# A minibinder for a mycobacterial mycolyltransferase

Target, a mycolyltransferase from Mycobacteriaceae: MLSGAPTTVSAPGVGEVTLDGATAEAYQKAGGEAALGAPTAQPQQIGDGTAVAFTNGTIYSSPSTGAHVVRGEILRAYLAAGGPTGELGFPTGEQTESGGGPTVSGGGWTSPFQNGTVSWVNKGNGVFGATVSAK

Starting binder: SKKVVAIFYYKDKNGRIYDFEIIVKKDDKGKKKITINLYIYDKNGKLIASRKQEKIDDKSSPKNFEVDVTVRYENGKLIVEIKYEDVIFIFIIK

Predicted complex (target, then binder):
């Protein structure tokens, strides 16, 4: 599988940001600037991987996992659990809908990570929850 | 020691946001400590109050349970019950 070519994005208040090939490919697959917005900081090196924060999410990439988007309340819970250097490690895929999605009681989104999952679930009665399930 | 983190929120009819953060870690004696932080924001996002409860659970091994949250009103007060394994926390909020 070929990684995408590196791409440079101009970001307000940050300047020119160069996305490596895997990150650039994940960015375009997610819908680019229209979906994720512009980068909000220069890329951060984390071990052998990277993180690039955007207005509407963050792309985490490592050689073993590839590049994946984490967004919304799942991103918030992930960061509270320590992010990529925490117990979960890097994301291994994109979020998937469960139980009919977040508008249905019992429904939501789940994102996979190297060592577990983070779920965002409509609990009913106006309550929503993000839970971290680590192995 | 391992942390289990859950985040819940509830928005009441007046626009207040009640943001709960649940943290699990072993204490200095090897028992599991469960901490719940509550942050209350007004409708404009300004932090107006915070609460914390902690309990020690020495009875059970960790399980992959979801946190159970129940929200109700009694006598004009918001009652939030949060159950993690066999430990129950009750927040009573005016």
């Amino acid at each position: 599988m070929l990684s995408g070519a590196p791409t440079t994005v101009s970001a307000p208040g940050v300047g020119e940001v160069t996305l490596d090939g895997a990150t650039a490919e994940a960015y375009q697959k997610a819908g680019g600037e229209a979906a994720l917005g512009a980068p909000t900081a220069q890329p951060q090196q984390i071990g052998d991987g990277t993180a690039v924060a955007f207005t509407n999410g963050t792309i985490y990439s490592s050689p073993s996992t590839g590049a994946h988007v984490v967004r919304g309340e799942i991103l918030r819970a992930y960061l509270a659990a320590g992010g990529p250097t925490g117990e979960l490690g890097f994301p291994t895929g994109e979020q998937t809908e469960s139980g009919g999605g977040p508008t249905v009681s019992g429904g939501g989104w789940t994102s996979p990570f190297q060592n577990g999952t983070v779920s965002w679930v409509n609990k009913g009665n106006g309550v929503f929850g993000a839970t971290v399930s680590a192995k | 020691s391992k942390k289990v983190v859950a985040i819940f929120y509830y928005k009441d009819k007046n626009g207040r946001i009640y943001d709960f953060e649940i943290i699990v870690k072993k204490d200095d004696k090897g028992k599991k400590k469960i901490t719940i932080n509550l942050y209350i924001y007004d409708k404009n996002g300004k932090l107006i109050a915070s609460r914390k409860q902690e309990k020690i659970d020495d009875k059970s091994s960790p399980k992959n349970f979801e946190v159970d949250v129940t929200v109700r009103y009694e006598n004009g007060k918001l009652i939030v019950e949060i159950k993690y394994e066999d430990v129950i926390f009750i927040f009573i909020i005016k």

All structures and binding effects here were predicted by computation, and none was measured.

## The first strand and supporting positions

Trial 1 made the binder mutations Val5→Ile and Glu66→Trp, which produced weaker predicted binding. Val5, on the first strand, had formed a backbone hydrogen bond with target Val132, while loop residue Glu66 had no steady target contact. Both side chains grew, but the variant could not be placed reliably, so the cause stayed unclear.

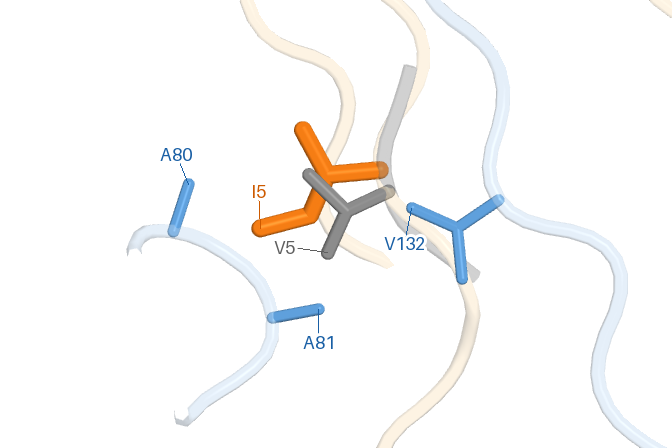
Val5→Ile overlaid on the earlier pose near target Ala80, Ala81 and Val132, with the old side chain gray, the new one orange and the target blue. These views use one predicted model apiece and draw its polar contacts as dashes; the discussion ignores those that don't recur across predictions.

With Phe8→Gly and Tyr9→Glu, trial 2 seemed in the model to bind less strongly than the working design, still the starting sequence. Phe8 had rested on target Lys123, Val127 and Gly129. Tyr9 had packed against target Trp120 and Phe128, pairing backbones with the latter. Removing both rings probably cost hydrophobic packing, and no dependable pose remained.

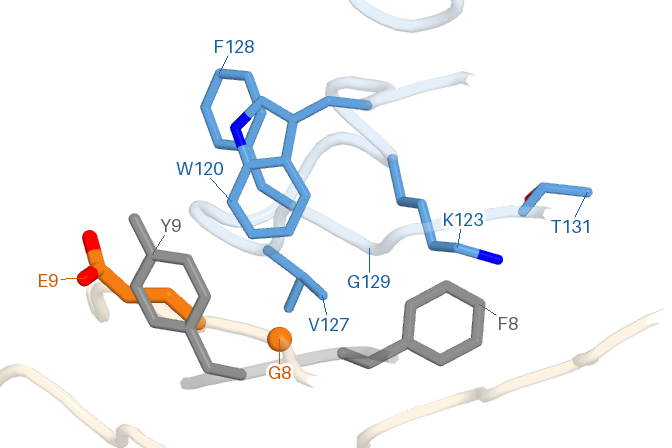
Phe8→Gly and Tyr9→Glu near target Trp120, Lys123, Val127 and Phe128.

Benchmarked against the working design, trial 3, Ile36→Val with Lys77→Val, ranked about equally for predicted binding. These binder positions, on the third and sixth strands, made no steady target contact before or after. Neither mutation was carried forward.

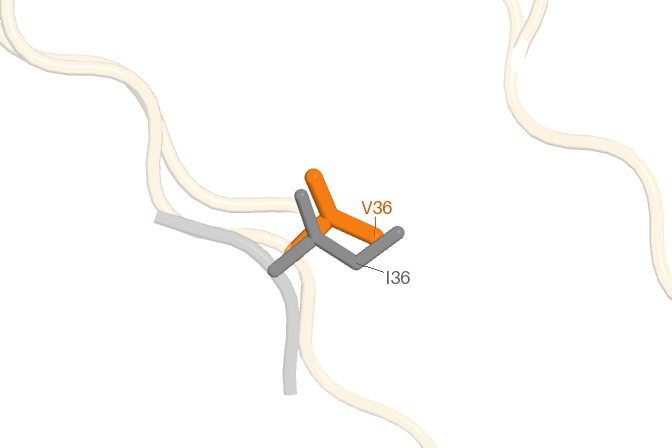
Ile36→Val, with no target residue close enough to draw.

Trial 4, Val5→Ser and Phe8→Asn, was flagged for a predicted affinity loss. Its pose was uncertain. Small polar side chains would cover target Val127 and its surroundings poorly, and both favor strands less than the originals, which may have loosened the backbone pairing at target Val132.

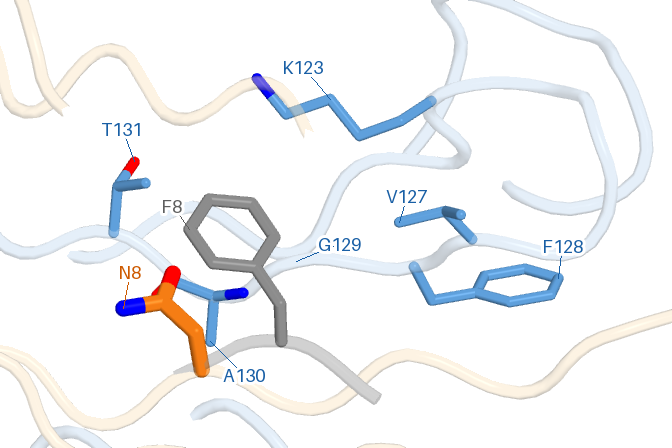
Phe8→Asn overlaid on the earlier pose near target Lys123, Val127 and Gly129.

## Around target Val127 and Arg76

In trial 5, Glu66→Trp with Val69→Phe was predicted to perform worse than the working design. Val69, on the fifth strand, had touched target Val127, where a rigid ring may not have fitted. No convincing pose emerged, and the bulky loop mutation shared with trial 1 could also have been responsible.

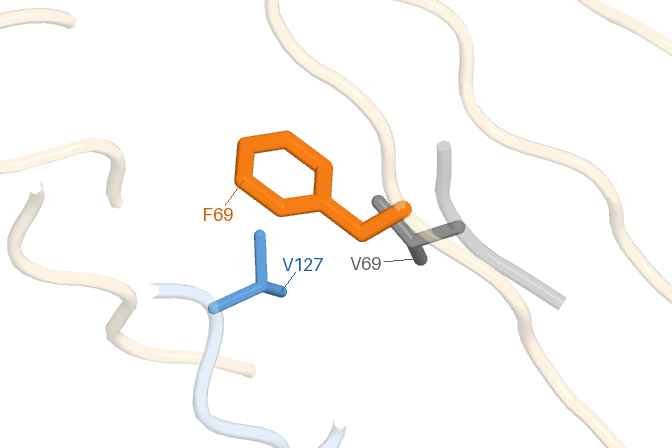
Val69→Phe overlaid on the earlier pose beside target Val127.

As a result of Val5→Arg and Phe8→Tyr in trial 6, predicted affinity was lost. The variant had no trustworthy pose. Arginine brought a long, charged side chain beside target Val132, and tyrosine added a hydroxyl to the ring that had lain on target Gly129. Either could have disturbed close packing.

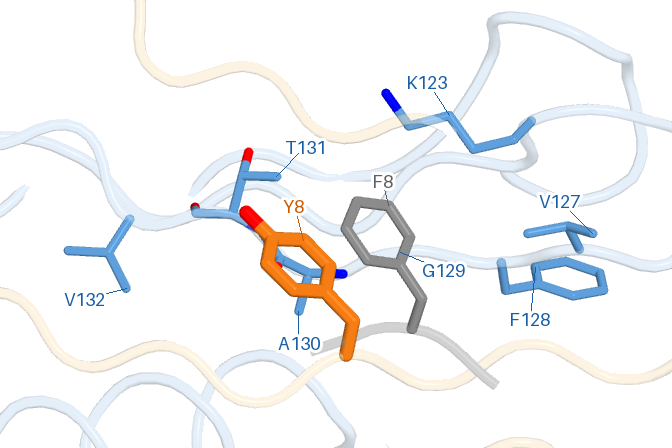
Phe8→Tyr overlaid on the earlier pose near target Lys123, Val127 and Gly129.

Trial 7, Tyr9→Lys and Asp19→Arg, produced weaker computed binding. Asp19, on the second strand, had formed a salt bridge with target Arg76, so the mutation set like charges together. Lysine also replaced the ring against target Trp120. Both changes plausibly contributed, though the new pose was too uncertain to confirm this.

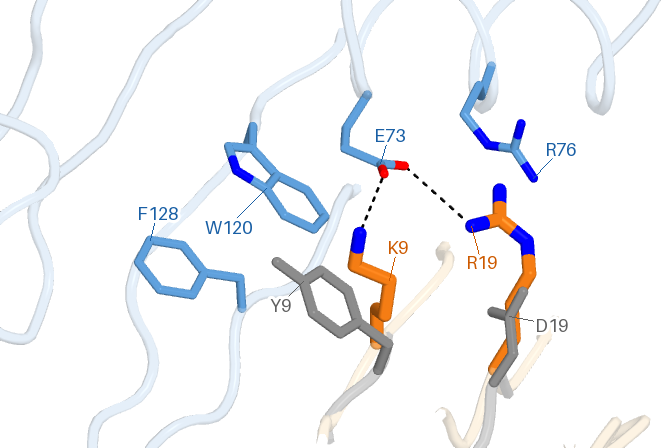
Tyr9→Lys and Asp19→Arg near target Glu73, Arg76, Trp120 and Phe128.

The Ile7→Val and Phe8→Arg variant of trial 8 appeared in the model to bind less strongly than the working design. Ile7 had packed on helical target residues Arg76 and Ala77 and paired backbones with target Ala130. Valine offered less reach, and arginine put positive charge near target Lys123. No reliable pose was found.

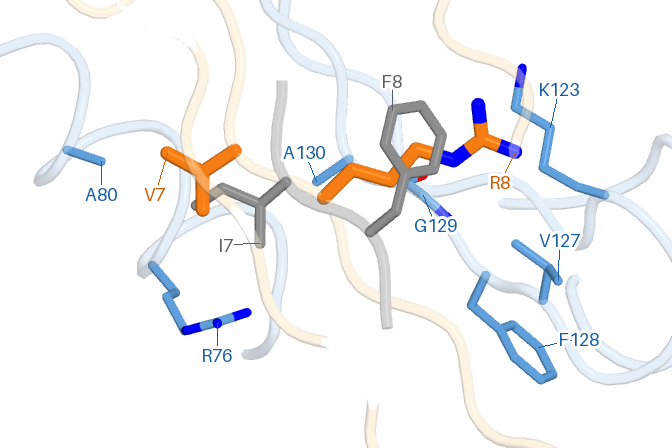
Ile7→Val and Phe8→Arg overlaid on the earlier pose near target Arg76, Lys123, Val127 and Ala130.

Trial 9, Lys2→Asn and Val71→Trp, ranked below the working design for predicted binding. Lys2 sat in a loop without steady target contact, whereas fifth-strand Val71 had packed on target Val127. Tryptophan may have crowded that spot, but the variant's placement was unresolved.

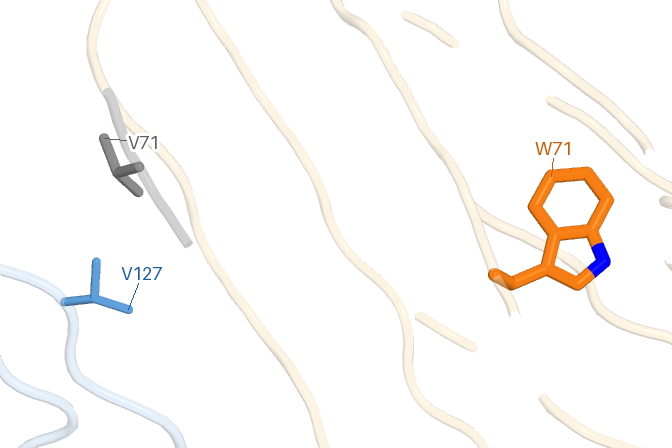
Val71→Trp overlaid on the earlier pose beside target Val127.

## The middle of the first strand

Tyr9→Phe and Tyr10→Arg, in trial 10, drew a flag for a predicted drop in affinity. Position 9 lost only a hydroxyl, while position 10 lost the ring that had covered target Gly126 and Val127. The second, more drastic change was the likelier cause, although neither was tested alone and the pose was unreliable.

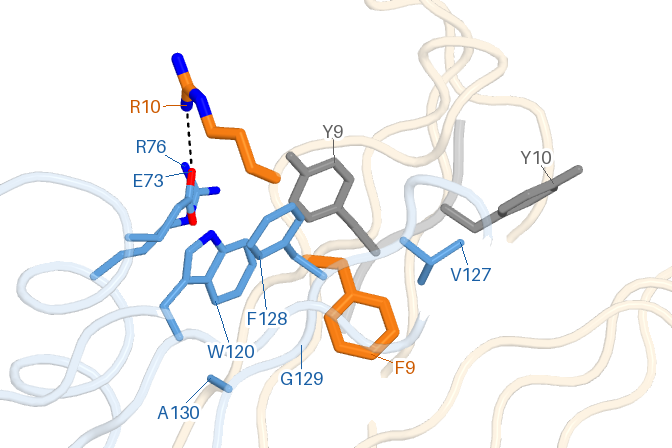
Tyr9→Phe and Tyr10→Arg near target Trp120, Val127 and Phe128.

Trial 11, Lys2→Leu with Ile7→Trp, performed worse than the working design in the prediction. Lys2 had offered no steady contact to lose. Tryptophan was perhaps too large for Ile7's place against target Arg76 and Ala77, and the variant settled into no clear pose.

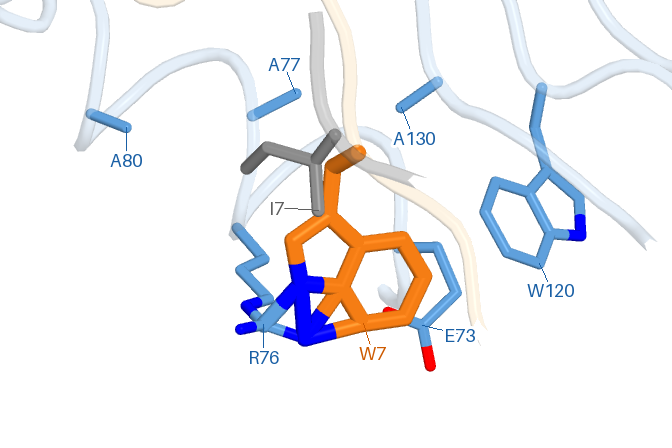
Ile7→Trp near target Arg76, Ala77 and Ala130.

With Ile7→Thr and Phe8→Met in trial 12, computed affinity fell. Threonine kept the branching but made the contact with the target helix smaller and more polar. Methionine stayed hydrophobic but lacked a flat face to lay over target Gly129. These remained inferences, as the pose was doubtful.

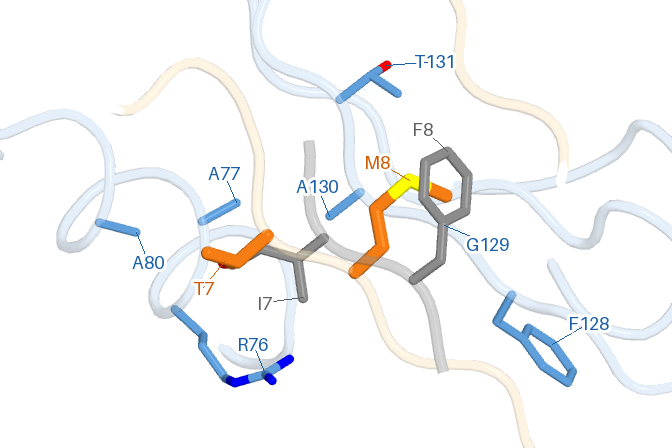
Ile7→Thr and Phe8→Met overlaid on the earlier pose near target Arg76, Ala77 and Gly129.

Trial 13, Tyr9→Leu and Val69→Ile, produced tighter predicted binding. Leu9 kept the packing on target Trp120 and the backbone bond to target Phe128, but traded packing on Phe128 for target Glu73. Ile69 retained target Val127 and also reached target Lys123. Modest hydrophobic reshaping seemed to suit these sites, though the credit could not be divided. Both mutations entered the working design.

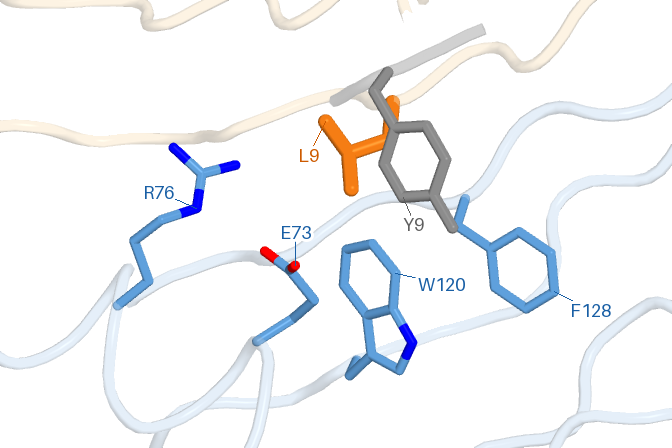
Tyr9→Leu near target Glu73, Arg76, Trp120 and Phe128.

## Along the target helix and the neighboring strand

Trial 14 added Lys3→Val and Phe65→Tyr, and seemed in the model to bind more strongly than the working design. First-strand Lys3 had packed on target Glu87 and formed a salt bridge with it. Val3 made no steady contact, nor did loop position 65 in either form. Binder Val5 gained packing on target Ala80 and Ala81, while binder Val4 left Ala80 and binder Ile69 left target Val127. A slight reseating of the strand may have outweighed the lost salt bridge. Both mutations were kept.

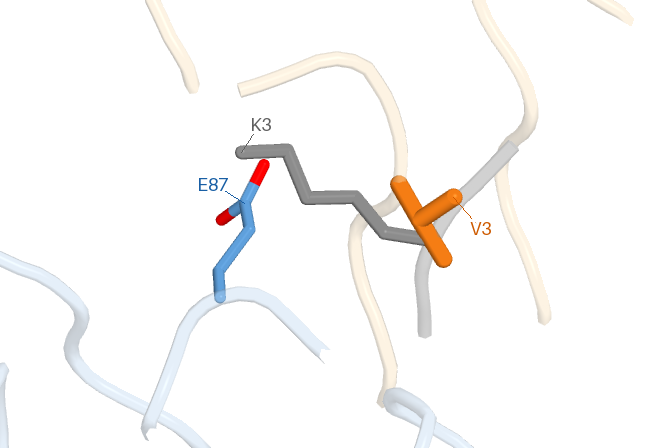
Lys3→Val beside target Glu87.

Benchmarked against this working design, trial 15, Ala6→Trp with Phe8→Tyr, ranked far lower for predicted binding. Ala6 had only grazed target Ala130, and Phe8 had packed on target Lys123 and Gly129. Enlarging both may have pushed the paired strands apart, as no credible pose survived. Tyr8 had now appeared in two losses, but never alone.

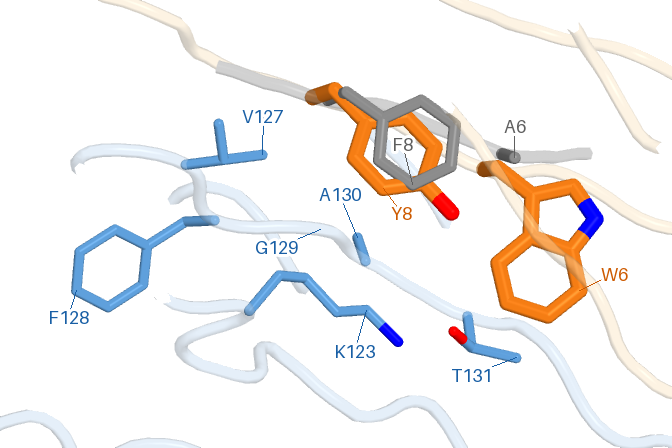
Ala6→Trp and Phe8→Tyr near target Lys123, Gly129, Ala130 and Thr131.

Trial 16, Glu21→Leu and Ile36→Val, was flagged for a predicted affinity gain. Second-strand Glu21 had brushed target Arg76, and Leu21 instead lightly touched target Ala80, a nonpolar neighbor. Val36 stayed out of steady contact, and binder Val5 regained its backbone bond to target Val132. The unchanged result of trial 3 hinted that Leu21 mattered more, but such light contact did not fully explain the gain. Both mutations were kept.

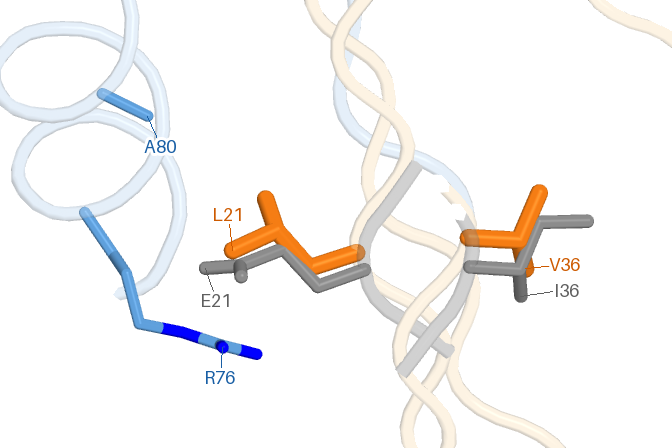
Glu21→Leu and Ile36→Val, with target Arg76 and Ala80.

## The interface as a whole

The best design carried Lys3→Val, Tyr9→Leu, Glu21→Leu, Ile36→Val, Phe65→Tyr and Val69→Ile. It ranked far above the start for predicted binding, with a confidently modelled interface.

Final binder: SKVVVAIFLYKDKNGRIYDFLIIVKKDDKGKKKITVNLYIYDKNGKLIASRKQEKIDDKSSPKNYEVDITVRYENGKLIVEIKYEDVIFIFIIK

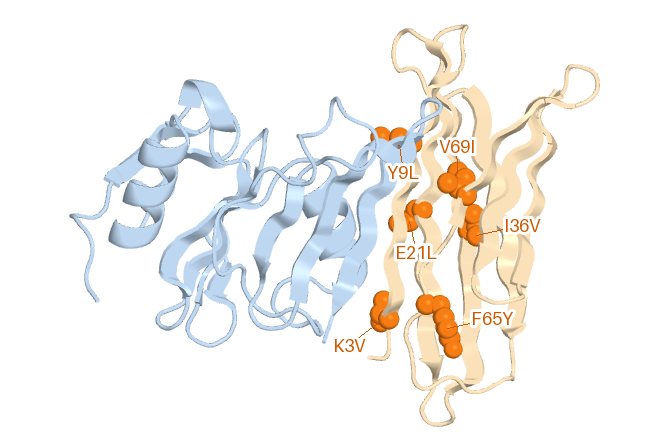
The final complex, with the target pale blue, the binder pale orange and the mutated side chains as orange spheres.

The predictions favored a binder strand running along the target's own, with backbone hydrogen bonds from binder Val5, Ile7, Leu9 and Lys11 to target Val132, Ala130, Phe128 and Gly126, respectively.

One face of that strand favored aliphatic side chains: Val5 against target Ala77, Ala80, Ala81 and Val132, Ile7 against target Arg76 and Ala77, and Leu9 against target Glu73 and Trp120. The other face kept aromatic rings, with Phe8 on target Lys123 and Gly129, and Tyr10 on target Gly126 and Val127. At the edges, acidic binder Asp19 paired with target Arg76, and binder Ser1 and the Lys2 backbone hydrogen-bonded to target Glu87.

Since all mutations came in pairs, the cautions were tentative. The predictions disfavored replacing Phe8, putting charged or small polar residues at binder positions 5 and 7 to 10, reversing the charge of Asp19, and adding bulky aromatics at binder positions 6, 7, 66, 69 or 71. They favored modest, mostly hydrophobic changes that left the strand pairing intact.